A glutamate on a surface loop lay at the center of this site on the periplasmic divalent cation tolerance protein of Pseudomonadota. In the starting model, all three binding loops of a nanobody converged on it. Every structure and binding outcome here came from computation, and none was measured.

Target: MHSQYIQLQVTVNDRKLAEQLIRALLQKRLIACGQCLPKMDSYYQWQGKIAIDEEYLLLLKTRRQHYQAAEQMIIKHHPYETPEIIATDIAVGHKAYLTWIQDET

Starting nanobody: QVQLQESGGGLVQPGGSLRLSCAASGLTSSIAATGWFRQAPGKEREFVAMIKRSGLYTDYADSVKGRFTISRDNGKNTVYLQMDSLKPEDTAVYYCAARYNPRSSRPGPDEFDSWGQGTQVTVSS

Here is the predicted structure of the unmutated complex.
């Protein structure tokens, strides 16, 4: 069962870029809400070693129908060649909040 | 392994233009981003511009914004730096560099894995 509502998860390594992405997505009504979490350490495999980078996690609320357009906009403004862009279903939520996501996207 | 070869440097008058080329060969699918750096005598190598493999994102040092344009040729493994409105302060050896890590965007030279030999650009009367 696929929810109409999704949360996108995107990482970037620049706080100004995070703000610019969220503002651009909001202006195009591709998301209703975006949060930028505090700076974190990201651990990943690279060339047989564990790399550690400082990044910011973005949580973006929207509707499933907007995923492809949101992904395209994020890729266009993202300096990584292979950025983390994934989505999870919002299985349940406060009805008024979900209705608001629909109204603002 | 990736090999990078710069070309297009030379002597030009202030206000003039040059176009640098960076031809890549070898395992070019490993390249996530290509950048240009420059080094004047007695100074540290500094970031000039970068373009990611897809071509969808570019970045520039503040000192060259509006004057330099980085671009890539589809399918030819060549990246260009169009340098307009050149100033004496742009005089340097220009290096092409490739970054392999697809999850990195920092402009420092430590983030780049392969380097060309460099091409001299001289801007003088």
């Amino acid at each position: 069962m696929h929810s109409q509502y999704i949360q996108l998860q995107v990482t970037v390594n620049d706080r100004k870029l995070a703000e610019q992405l969220i503002r651009a997505l909001l202006q195009k009504r591709l998301i209703a809400c975006g949060q930028c979490l505090p700076k974190m350490d990201s651990y990943y495999q690279w060339q047989g070693k564990i790399a550690i980078d400082e990044e910011y996690l973005l949580l973006l609320k929207t509707r499933r129908q907007h995923y492809q357009a949101a992904e395209q906009m994020i890729i266009k403004h993202h300096p990584y060649e292979t950025p983390e862009i994934i989505a999870t279903d919002i299985a349940v939520g406060h009805k008024a909040y979900l209705t608001w996501i629909q109204d603002e996207t | 392994q990736v090999q990078l070869q710069e070309s297009g440097g030379g002597l030009v008058q202030p206000g003039g233009s040059l176009r640098l080329s960076c031809a890549a060969s070898g395992l070019t699918s490993s390249i996530a981003a290509t950048g240009w750096f420059r080094q004047a005598p007695g100074k540290e190598r500094e970031f000039v511009a970068m373009i990611k493999r897809s071509g969808l994102y570019t970045d520039y040092a503040d000192s060259v914004k509006g004057r330099f344009t980085i671009s890539r040729d589809n399918g030819k493994n060549t990246v260009y730096l169009q340098m307009d409105s050149l100033k004496p302060e742009d005089t340097a050896v220009y290096y092409c560099a490739a970054r392999y890590n697809p999850r990195s965007s920092r402009p420092g030279p430590d983030e780049f894995d392969s380097w060309g030999q460099g091409t001299q650009v001289t801007v003088s009367s």

Numbering runs sequentially along each chain, with no antibody scheme. That glutamate, target E81, met binder A32 in CDR1, R53 and S54 in CDR2, and P102 in CDR3. Every swap below was in the binder, and each design was built on and compared with the reference, the best design up to that point.

## Design 1: N101V

N101V was predicted to be strongly deleterious. In CDR3, N101 had hydrogen-bonded to target Y44 and rested against W46. With valine, no reliable complex emerged, perhaps because its nonpolar side chain cannot make that bond.

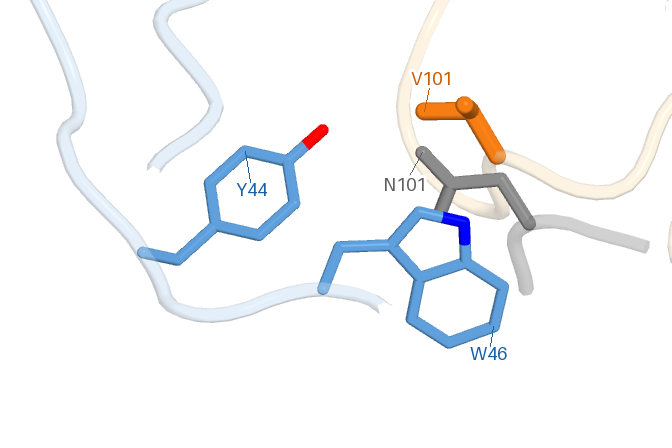
N101V is shown beside target Y44 and W46, with the old side chain gray, the new one orange and target residues blue. Each close-up shows one of several predicted models, with close polar atoms joined by dashes; the text counts only contacts that most of the models share.

## Design 2: R53Y/S105H

R53Y/S105H was computed to be highly unfavorable. Binder R53 had lain against target E81 and bonded to it through its backbone, while S105 had hydrogen-bonded to target N13 beside P79 and Y80. The variant's placement was uncertain. Losing a positive charge near E81 or crowding the serine's space could each explain this.

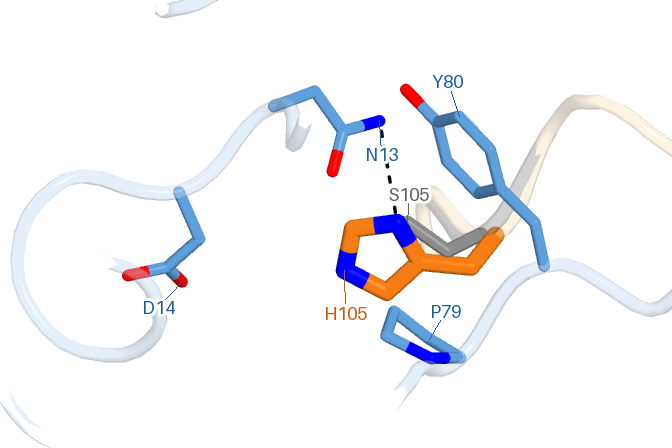
S105H is shown with target N13, D14, P79 and Y80.

## Design 3: L56Y

L56Y was predicted to be neutral, so the reference stayed. In CDR2, leucine had only grazed target I75 and K76, and tyrosine just brushed K76. Binder K52 and S54 gained contacts with target E81, to no evident benefit. Position 56 seemed too peripheral to matter much.

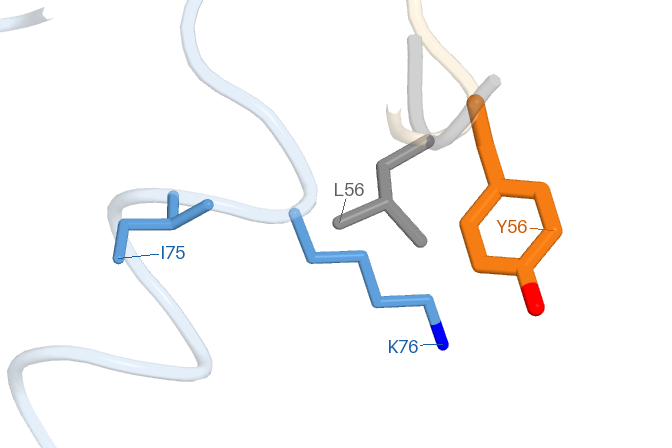
L56Y is shown with target I75 and K76.

## Design 4: N101S/S105R

The pair N101S/S105R was predicted to be severely deleterious. Both original side chains had made hydrogen bonds, to target Y44 and N13 respectively, and the variant could not be placed dependably. Serine may be too short to replace asparagine, and arginine too large to replace serine.

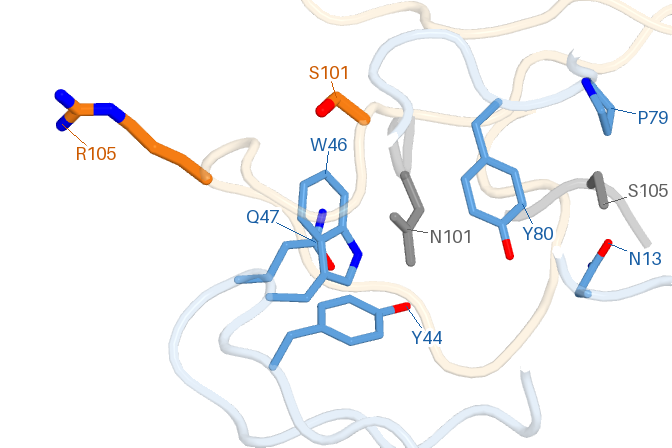
N101S/S105R, laid onto the earlier design's pose, is shown with target N13, Y44, W46, Q47, P79 and Y80.

## Design 5: R103F/P107R

R103F/P107R was computed to be favorable and became the reference. In CDR3, R103 had touched target Y44 and formed a salt bridge with E55. Phenylalanine gave up the bridge but nestled among target Y44, W46 and T82, a largely aromatic surface that plausibly suits a nonpolar ring. Binder P102 gained packing with target E81, while Y100 loosened from W46. Neither residue at 107 held a lasting contact, though an effect on loop shape remained possible.

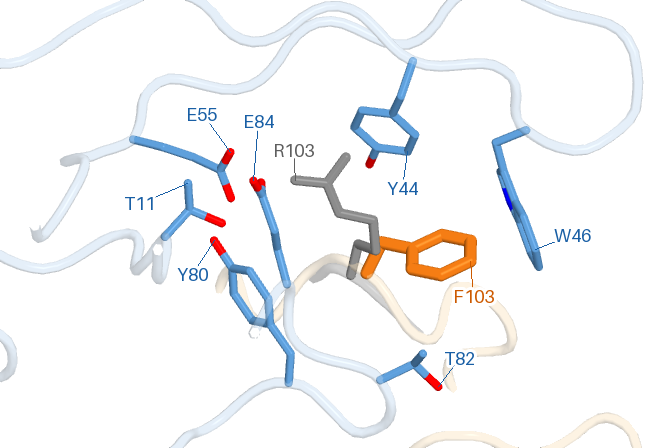
R103F is shown with target T11, Y44, W46, E55, Y80, T82 and E84.

## Design 6: Y100L/S104Y

Y100L/S104Y was predicted to be beneficial, and both swaps were carried forward. Position 100 only skimmed target W46 and Q47, before and after. Binder S104 had scarcely reached target Y44, D53 and Y80, whereas tyrosine lay against N13, D53 and Y80 and hydrogen-bonded to the E54 backbone. Filling that space was the likelier source of the gain, although neither swap was tested alone.

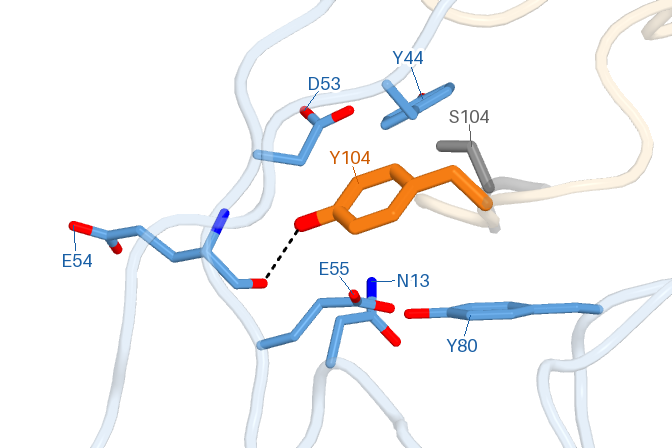
S104Y is shown with target N13, Y44, D53, E54, E55 and Y80.

## Design 7: L100D/F103R

L100D/F103R was computed to be unfavorable. Aspartate pressed closer to target W46 than leucine had. Arginine kept the contact with target Y44 and formed salt bridges with E55 and E84, but lost W46 and T82. The bridges may not have repaid the lost packing, or a charge against tryptophan may have been costly.

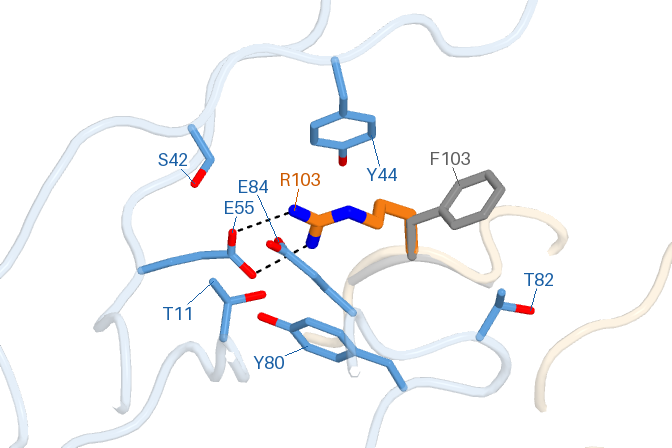
F103R is shown with target T11, S42, Y44, E55, Y80, T82 and E84.

## Design 8: K52T/F103R

For K52T/F103R, the predicted effect was strongly deleterious. In CDR2, K52 had hydrogen-bonded to the backbone of target I75, H78 and Y80 and lain along P79 to E81. Threonine lost those bonds and hardly reached the loop. R103 behaved as in design 7, and binder L100 moved against target W46. The steeper drop suggested that lysine's long reach to backbone oxygens mattered.

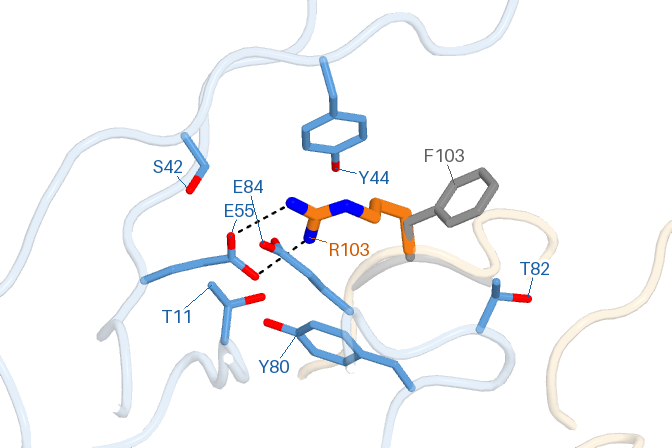
F103R is shown with target T11, S42, Y44, E55, Y80, T82 and E84.

## Design 9: L56Y/Y104E

L56Y/Y104E was computed to be unfavorable. Y56 now leaned on target K76. Glutamate at 104 surrendered the tyrosine's packing and hydrogen bond and placed a negative charge near target D53. Binder S105 also traded its backbone bond to target N13 for a side-chain one. Since L56Y alone had been predicted neutral earlier, Y104E was the probable cause.

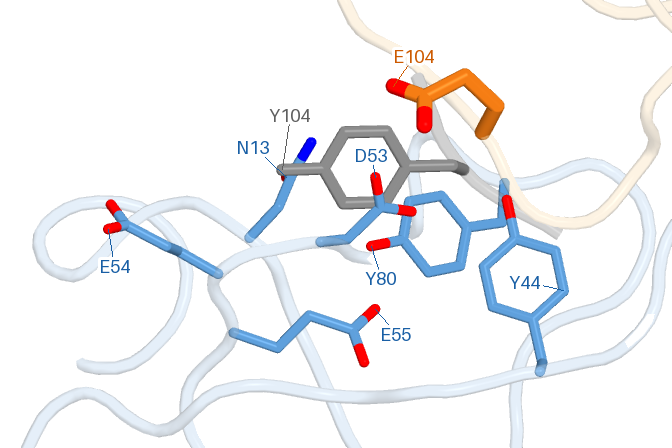
Y104E is shown with target N13, Y44, D53, E54, E55 and Y80.

## Design 10: Y57R/N101D

Y57R/N101D was predicted to be deleterious by a wide margin, with no trustworthy binding geometry. In CDR2, Y57 had covered target H77, H78 and P79, which arginine may fit poorly. Aspartate resembles N101 in shape, but would bring a charge to target Y44 and W46 and cannot donate a hydrogen bond. Either swap could have been responsible.

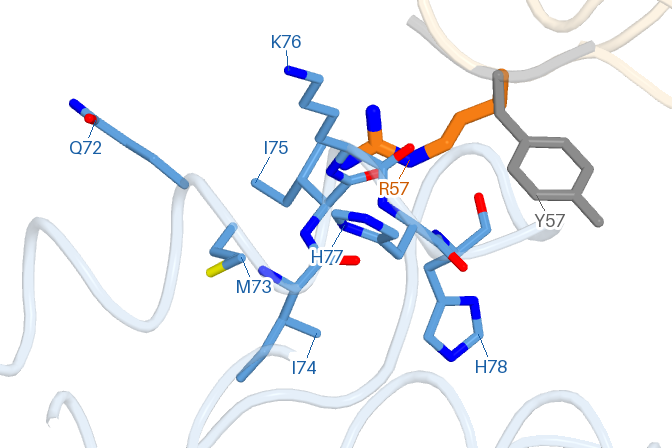
Y57R, laid onto the earlier design's pose, is shown with target Q72 through H78.

## Design 11: S54Y/P102S

S54Y/P102S was computed to be very unfavorable. Binder S54 had bonded through its backbone to target E81. P102 had sat against target W46 and E81, its backbone hydrogen-bonded to those of E81 and T82. The variant found no convincing placement. Tyrosine may have crowded CDR2, and serine lacks the ring that probably stiffened CDR3.

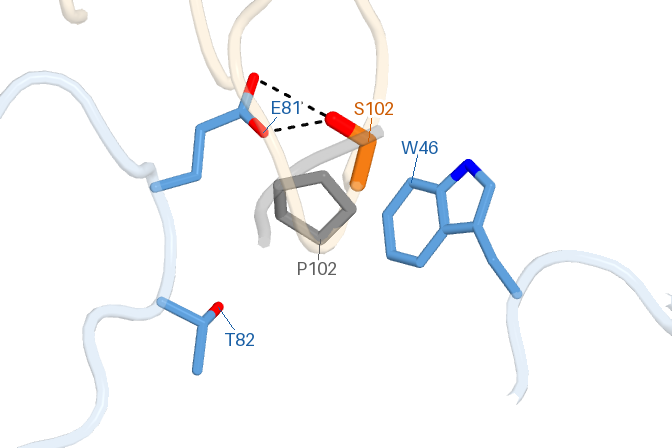
P102S is shown with target W46, E81 and T82.

## Design 12: R99K/P102A

R99K/P102A was predicted to be sharply deleterious, and its complex remained uncertain. R99, in CDR3, had only brushed target P79, and lysine kept its charge. Suspicion therefore fell on P102A, which removed both the proline's rigidity and much of the surface it offered target W46.

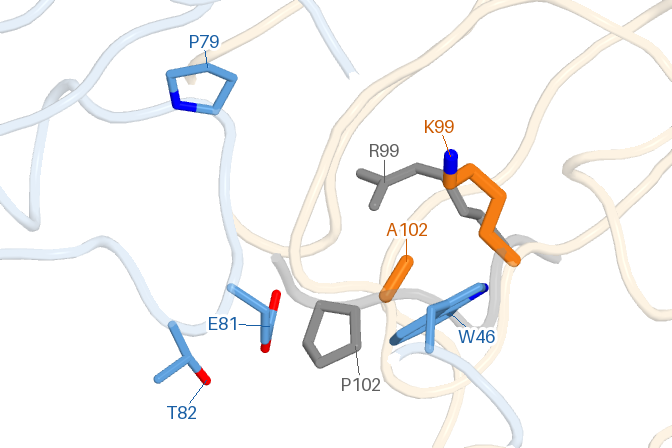
R99K/P102A is shown with target W46, P79, E81 and T82.

## Design 13: P102E/Y104F

The computed effect of P102E/Y104F was unfavorable. E102 kept the backbone bonds to target E81 and T82 and added a hydrogen bond to T82, but left W46. F104 spread across target S42, Y44, D53, E55 and Y80, losing N13 and, with no hydroxyl, the bond to E54. Binder R99 gained a bond to the target P79 backbone, while A32 slipped from E81 and F103 from Y44. The new contacts apparently did not offset these losses.

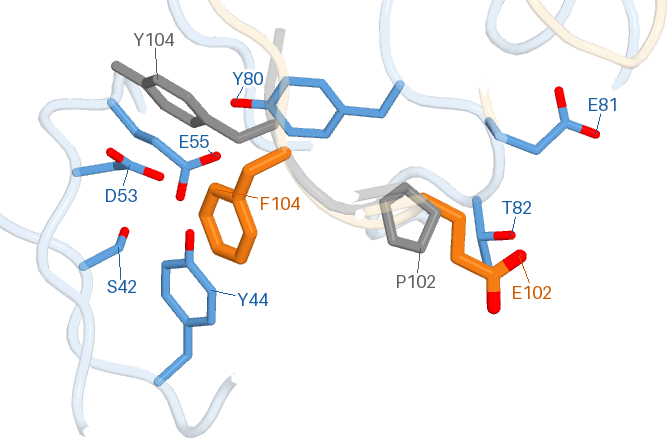
P102E/Y104F is shown with target S42, Y44, D53, E55, Y80, E81 and T82.

## Design 14: S54N/L100I

S54N/L100I was predicted to be heavily deleterious. Asparagine lost the serine's backbone bond to target E81 and only grazed I75, K76 and E81, while I100 stayed marginal beside W46. Binder K52 and L56 settled against target H78 and K76 respectively, and F103 left Y44. A shift of CDR2 was plausible, though these modest changes did not fully explain so large a drop.

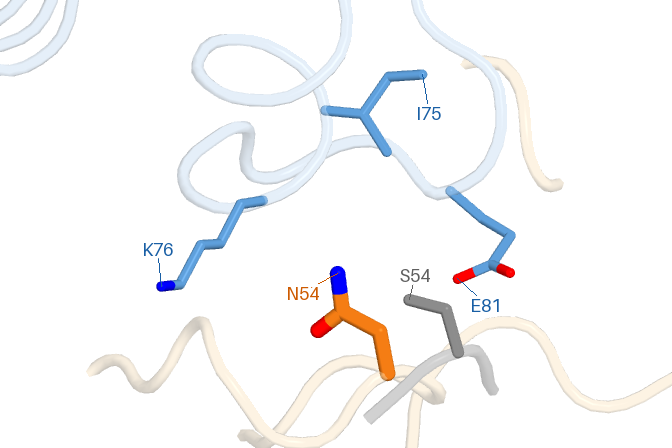
S54N is shown with target I75, K76 and E81.

## Design 15: L100Y/P102M

L100Y/P102M was computed to be highly unfavorable and yielded no dependable complex. Tyrosine had already been tolerated at 100, on the fringe of target W46, which pointed toward P102M. Methionine is nonpolar but flexible, so it may not have held the backbone in place against target E81 and T82.

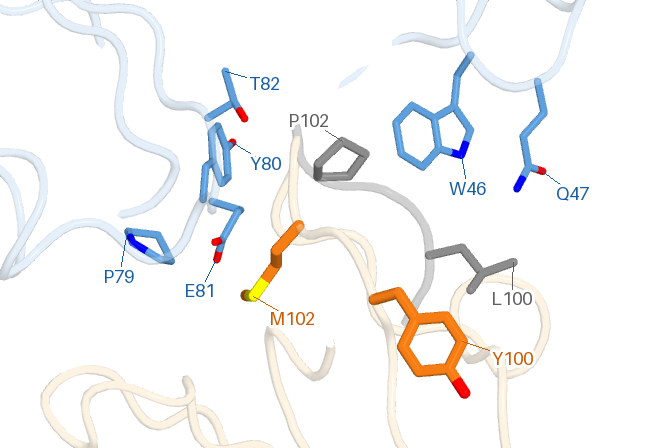
L100Y/P102M is shown with target W46, Q47, P79, Y80, E81 and T82.

## Design 16: R99F

R99F was predicted to be beneficial and became the reference. Arginine had lightly touched target P79, and phenylalanine made no persistent target contact. Elsewhere, binder Y104 gained packing against target E55, and S105 a side-chain hydrogen bond to N13. The effect was presumably indirect, perhaps through the shape of CDR3.

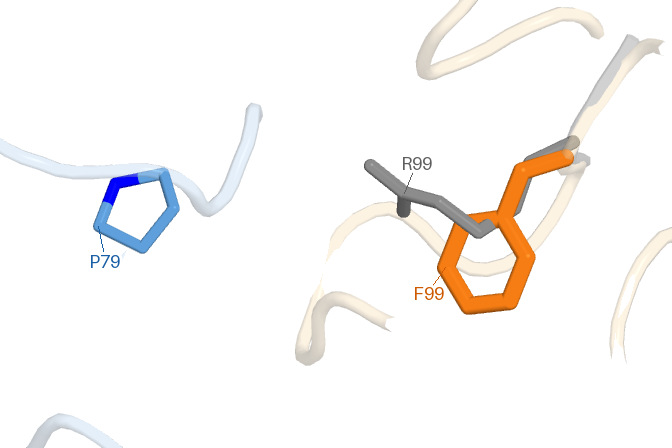
R99F is shown with target P79.

## What the target wants

Design 16 was the best overall, carrying R99F/Y100L/R103F/S104Y/P107R. It was computed to be far more favorable than the start, with a confidently modelled interface.

Final nanobody: QVQLQESGGGLVQPGGSLRLSCAASGLTSSIAATGWFRQAPGKEREFVAMIKRSGLYTDYADSVKGRFTISRDNGKNTVYLQMDSLKPEDTAVYYCAAFLNPFYSRRGPDEFDSWGQGTQVTVSS

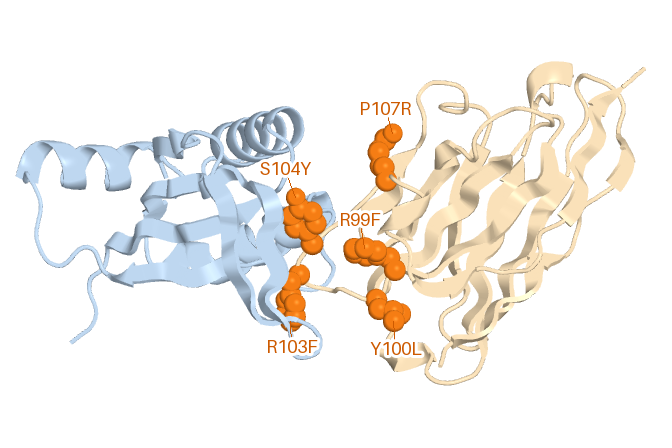
The whole final complex is shown with the target pale blue, the binder pale orange and side chains that differ from the start as orange spheres.

The predictions favored a firm hold on the target's H78 to T82 loop. Binder K52 supplied a long, positive hydrogen-bond donor, Y57 a covering ring, and S54 and P102 a small side chain and a rigid one where the backbone bonded to the target. Binder A32 and R53 flanked target E81, with R53 forming a salt bridge in the final model.

In CDR3, they favored a neutral amide at 101 for target Y44, a nonpolar ring at 103 for W46 and T82, tyrosine at 104 to reach the E54 backbone, and a small polar residue at 105 for N13. Binder R106 also paired with target D53. Phenylalanine was preferred at 99, away from direct contact, while 56, 100 and 107 contributed little contact themselves.

The predictions argued against shortening binder K52, enlarging S54 or S105, replacing N101 or P102, trading the ring at 103 for salt bridges, and placing an acid near target D53. Most of these cautions came from paired swaps, so the role of each position remained an inference.